The target is the DNA replication complex GINS protein PSF3, from Saccharomycetales.

Target sequence: MTSNYFDLDDILSDGEKIPCRFNITVPGLGYLEGNPGKSIAKDTKIELPLWLAEILAICELSEDSQQSFIDLSQPDFINYKVINAIKTNAVNIDLHSILTNYYKLSEKWASMFNDVELIEVVMQMLKERSFEINNYASNASKQINNNFIFSLDEFEKKLFKVTSDSNKQMRKWLKD

Starting minibinder sequence: MSERERRMLRIRRKMRTDMRQVSEHSEELEELAASDAPDADEKLVAASRRVQATVANFIAGPRD

All structures and binding outcomes here are computed predictions, not measurements.

The starting design is our first template, the running best on which each trial builds. Its Met19, in the first helix, rests against target Tyr103 and Phe155. Does the swap M19V weaken or strengthen the association?

Result: It weakens the predicted association, and no reliable bound arrangement emerges. Short, branched valine probably cannot reach both aromatic rings.

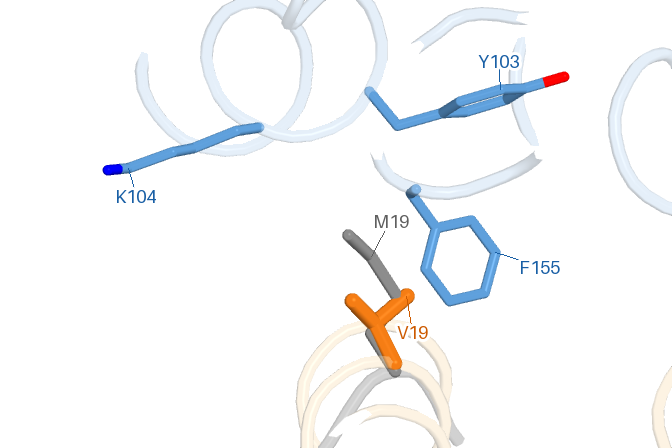
M19V beside target Tyr103 and Phe155, with the old side chain gray, the new one orange and target residues blue. Throughout, dashed lines are the polar contacts of just the one model drawn; the text follows the consensus of the predictions, so the two can differ.

Binder Met8 lies among target Ala110, Asn114, Asp115, Val116 and Ile119, while binder Lys14 touches target Met123. Suppose we introduce M8R+K14E: what happens to binding?

Result: It is predicted to weaken, and the binder's placement becomes uncertain. A charge in a partly nonpolar pocket may be costly, but either swap could be responsible.

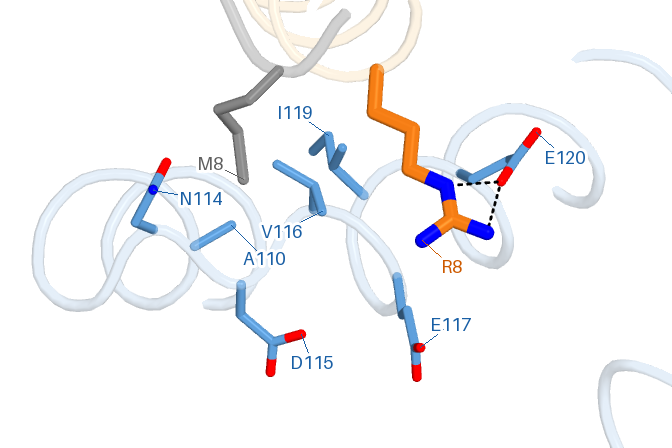
M8R among target Ala110, Asn114, Val116 and Ile119.

In the binder's second helix, Gln52 forms a hydrogen bond with target Asn167. How does Q52A compare with the template?

Result: Its predicted affinity falls short, with no dependable structure to inspect. Alanine removes both the hydrogen bond and most of the side chain, and either loss might matter.

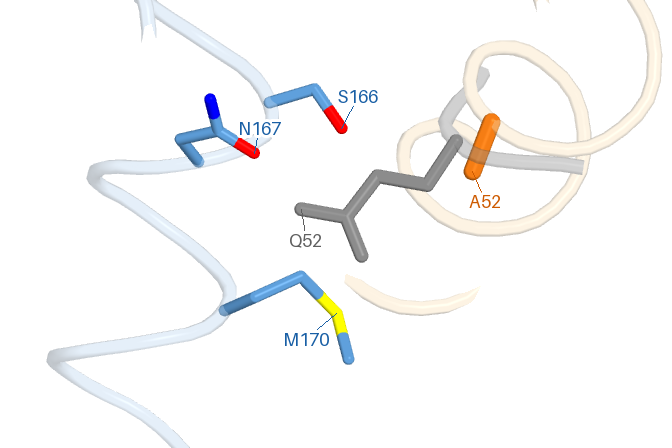
Q52A near target Ser166, Asn167 and Met170.

Return to binder Met19, against target Tyr103 and Phe155. Does M19E weaken the interaction?

Result: Yes, the predicted interaction is far weaker, and the binder has no convincing placement. Burying a carboxylate against aromatic rings likely costs more than shortening the side chain to valine.

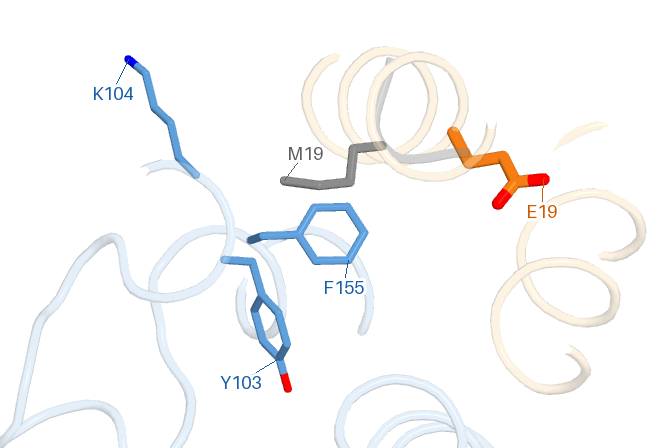
M19E overlaid on the template's pose, beside target Tyr103 and Phe155.

Binder Val45 leans on target Trp173. Does V45A strengthen or weaken the association?

Result: Neither, by prediction, so the template stands. Alanine still touches the tryptophan, suggesting that valine's extra carbons add little.

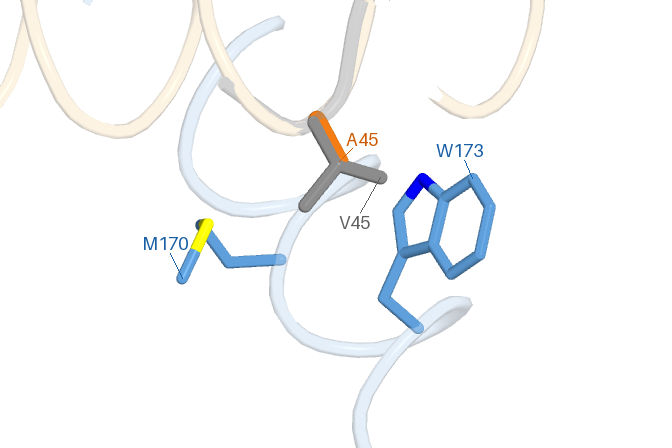
V45A near target Met170 and Trp173.

Binder Met15 reaches among target Tyr103, Glu107, Val122, Met123 and Leu126, whereas Arg63, in the binder's tail, has no lasting partner. What would M15K+R63S do to binding?

Result: Predicted binding drops sharply, leaving no trustworthy model of the complex. Lysine's charge in a largely hydrophobic pocket is a plausible cause, although the trial does not separate the swaps.

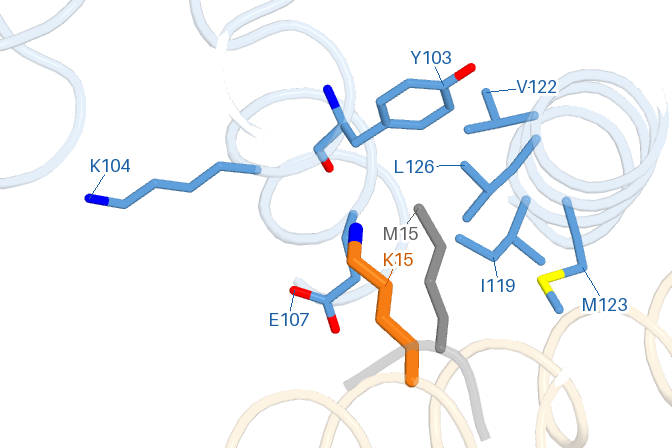
M15K overlaid on the template's pose, among target Tyr103, Val122, Met123 and Leu126.

Binder Arg12 makes a salt bridge with target Glu107 and a hydrogen bond with target Ser111, and binder Leu29 touches target Val162. How does R12Y+L29V measure up to the template?

Result: It falls short in predicted affinity, and its contacts cannot be read reliably. Tyrosine cannot form the salt bridge and valine has less reach, so both may contribute.

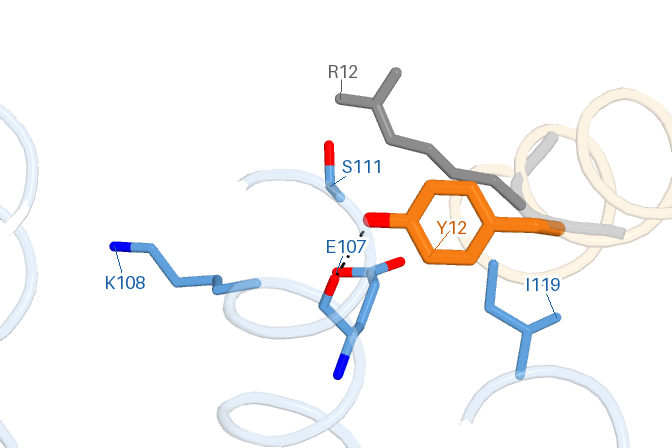
R12Y beside target Glu107 and Ser111.

Binder Lys14 touches target Met123, and binder Val22 sits against target Phe155, Lys158 and Leu159. Does K14V+V22F weaken the interaction?

Result: No, predicted binding is essentially unaffected, and neither swap is kept. Val14 only grazes target Met123, Phe22 adds target Val162, and binder Glu30 gains a salt bridge to target Lys158. Binder Arg12, however, loses its salt bridge and hydrogen bond, so gains and losses may cancel.

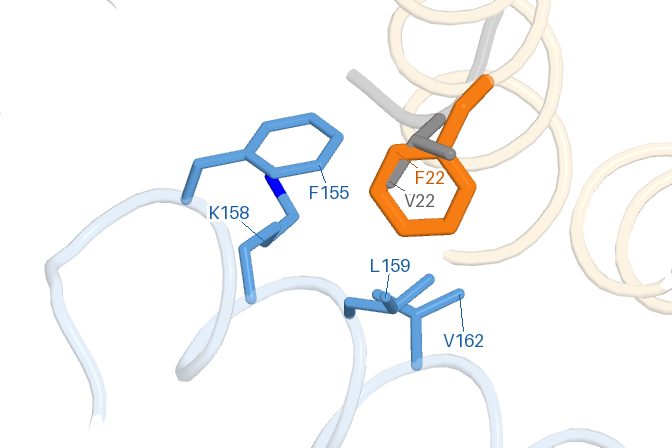
V22F among target Phe155, Lys158, Leu159 and Val162.

Binder Leu44 lies alongside target Gln169. Does L44Q loosen or tighten the association?

Result: It does neither in the prediction, and leucine stays. Glutamine keeps the same neighbor, though binder Met15 and Leu29 lose some packing. This polar spot apparently does not need a hydrophobic partner.

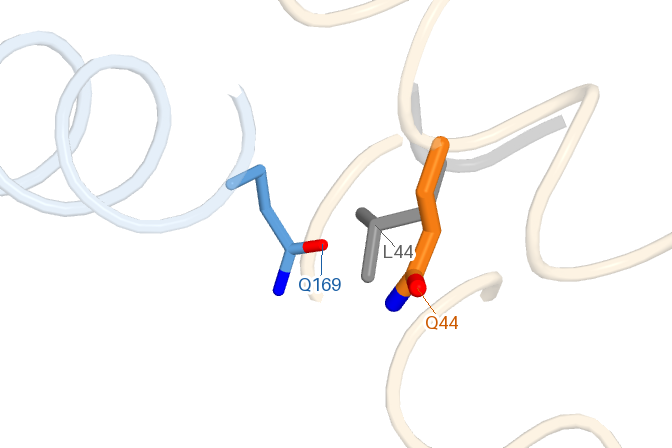
L44Q beside target Gln169.

Binder Val51 fits against target Val162 and Ser166. Suppose we make V51F: how does binding respond?

Result: It is expected to weaken, and the bound arrangement is unclear. The ring may be too bulky where the helices approach each other.

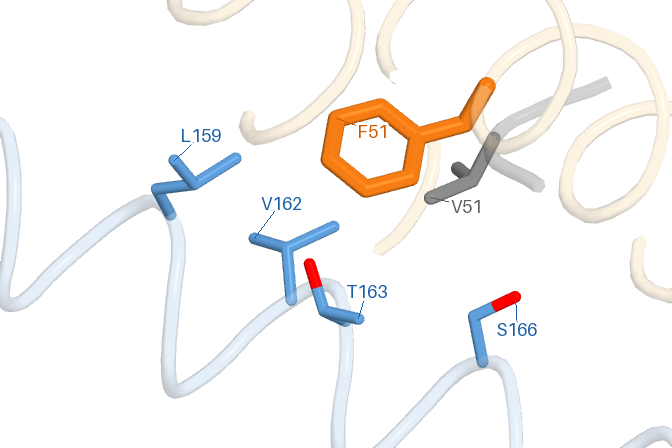
V51F near target Val162, Thr163 and Ser166.

Binder Ser26 just brushes target Val162. How does S26E compare with the template in affinity?

Result: It is predicted to outperform it by a wide margin and becomes the new template. Glu26 lies against target Lys158 and Val162. Elsewhere, binder Met19 gains target Lys104, while binder Met15 loses some packing. The longer side chain probably fills a gap, and its negative charge should suit the nearby lysines, although it forms no modelled salt bridge.

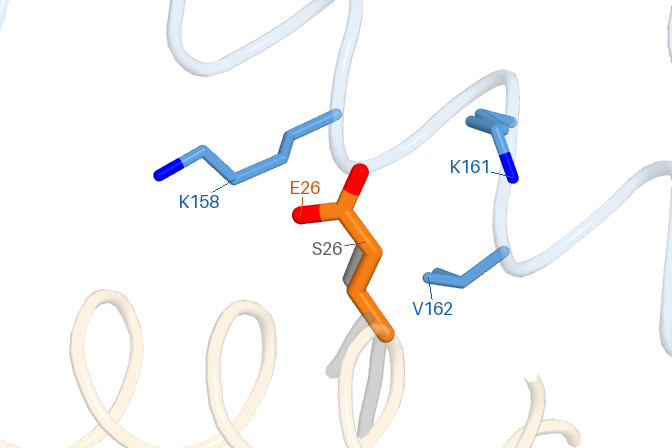
S26E near target Lys158, Lys161 and Val162.

With Glu26 in place, binder Met8 still occupies the patch around target Val116 and Ile119, and binder Asp41 touches target Trp173. Does M8L+D41E weaken the interaction?

Result: No, the predicted interaction tightens, and both swaps join the template. Leu8 keeps target Asn114, Val116 and Ile119, while Glu41 only skims target Gln169 and Lys172. Binder Arg7 and Met15 gain packing against target Glu120 and Val122, respectively. The first helix may sit more snugly, but neither swap can be credited alone.

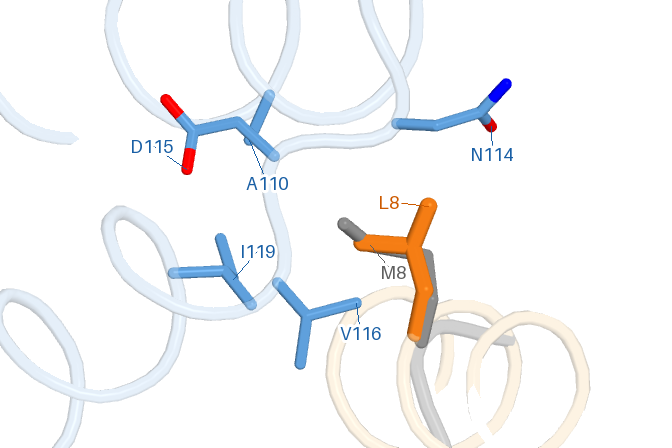
M8L among target Asn114, Val116 and Ile119.

Binder Gln52 still has its hydrogen bond to target Asn167. Does Q52Y weaken or strengthen the association?

Result: It greatly weakens the predicted association. Yet tyrosine keeps that bond and adds packing against target Ser166, Asn167 and Met170, so the local contacts do not explain the drop. Binder Lys14 and Met15 lose contacts farther away, hinting that the ring shifts the whole binder.

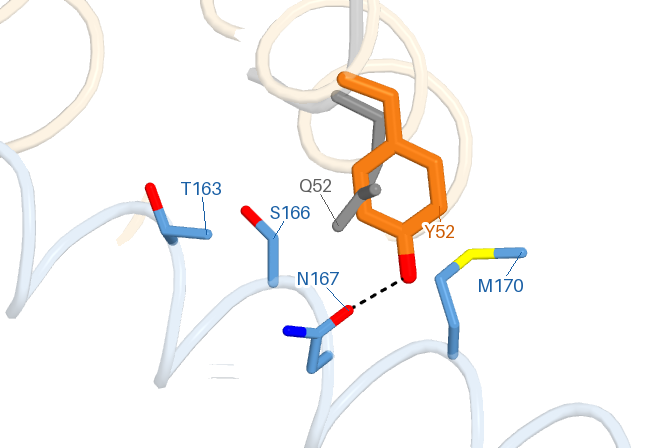
Q52Y beside target Ser166, Asn167 and Met170.

Binder Leu8 touches target Asn114, Val116 and Ile119, and binder Gln52 bonds to target Asn167. What would happen to binding with L8V+Q52L?

Result: Little change is predicted, and the template stands. Val8 retains target Val116 and Ile119, while Leu52 trades the hydrogen bond for contact with target Ser166. Considering alanine and tyrosine too, medium size may matter more at position 52 than that bond, though the accompanying swap could mask a cost.

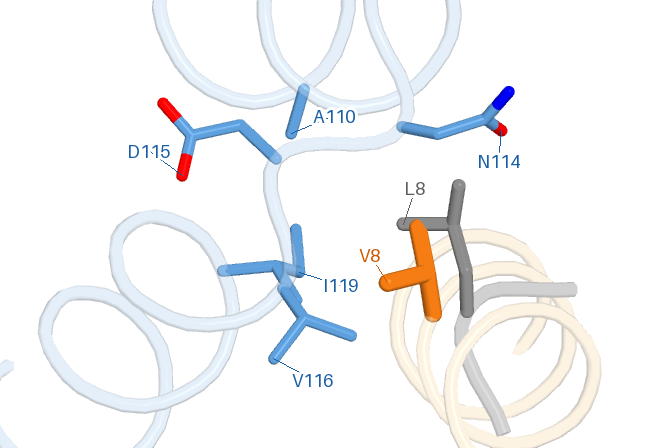
L8V near target Asn114, Val116 and Ile119.

Binder Arg4 touches target Val116, forms a salt bridge with target Glu117 and hydrogen-bonds to the backbone of target Asn114. Binder Glu26 rests on target Val162. Where does R4K+E26D stand against the template?

Result: Its predicted affinity is lower. Lys4 keeps only the Val116 contact, while Asp26 touches target Lys158 and Val162 and gains a salt bridge to target Lys161. That gain seemingly cannot offset the loss of arginine's polar contacts and of packing along the first helix, though each swap's share is unknown.

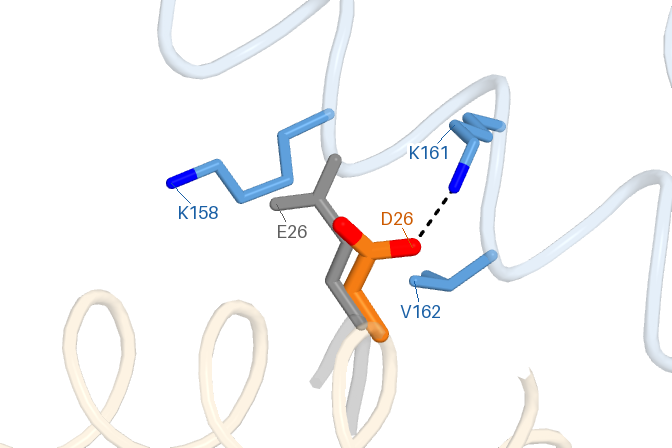
E26D near target Lys158, Lys161 and Val162.

Binder Asp18 makes only glancing contact with target Met123 and Phe155. Does D18F weaken the interaction?

Result: No, the modelled interaction tightens, and the swap is kept. Phe18 settles against target Phe155 and Leu159, with contacts gained and lost elsewhere, including binder Phe58 giving up target Phe155. An aromatic ring likely suits this hydrophobic surface better than a carboxylate does.

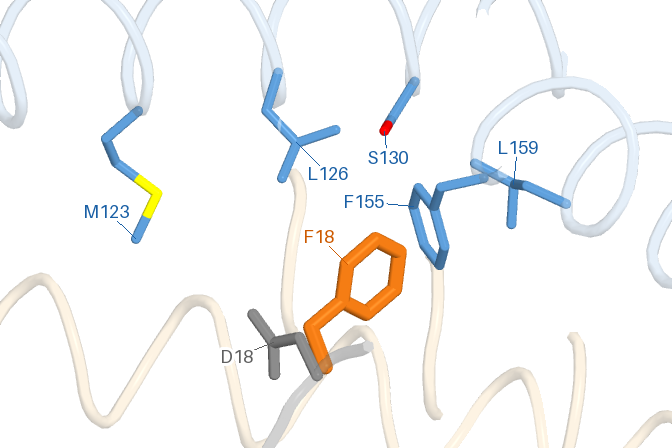
D18F among target Met123, Phe155 and Leu159.

The best design overall carries M8L+D18F+S26E+D41E and is predicted to bind far better than the start.

Its sequence: MSERERRLLRIRRKMRTFMRQVSEHEEELEELAASDAPDAEEKLVAASRRVQATVANFIAGPRD

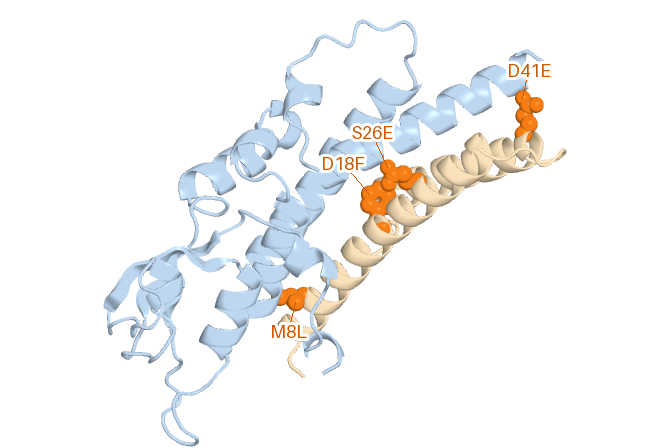
The final complex, with the target pale blue, the binder pale orange and side chains that differ from the start as orange spheres.

What, then, does this target want from a binder? The predictions favor a hydrophobic stripe along the first helix. Binder Leu8, Ile11 and Met15 cover target Val116, Ile119 and Met123, while binder Phe18, Met19 and Val22 cover target Tyr103, Phe155 and Leu159. Around that stripe they favor complementary charges, with binder Arg4 and Arg12 facing target Glu117 and Glu107, and binder Glu26, the largest predicted gain from one swap, lying beside target Lys158.

On the second helix, the predictions favor compact valine at binder position 51 and a medium-sized side chain at 52, while positions 44 and 45 appear more forgiving. They argue against aromatic rings at 51 or 52, against a shorter or acidic residue at 19, and probably against charges at 8 and 15. Extra local contacts alone do not ensure better predicted binding, so judge each swap by how the whole interface responds.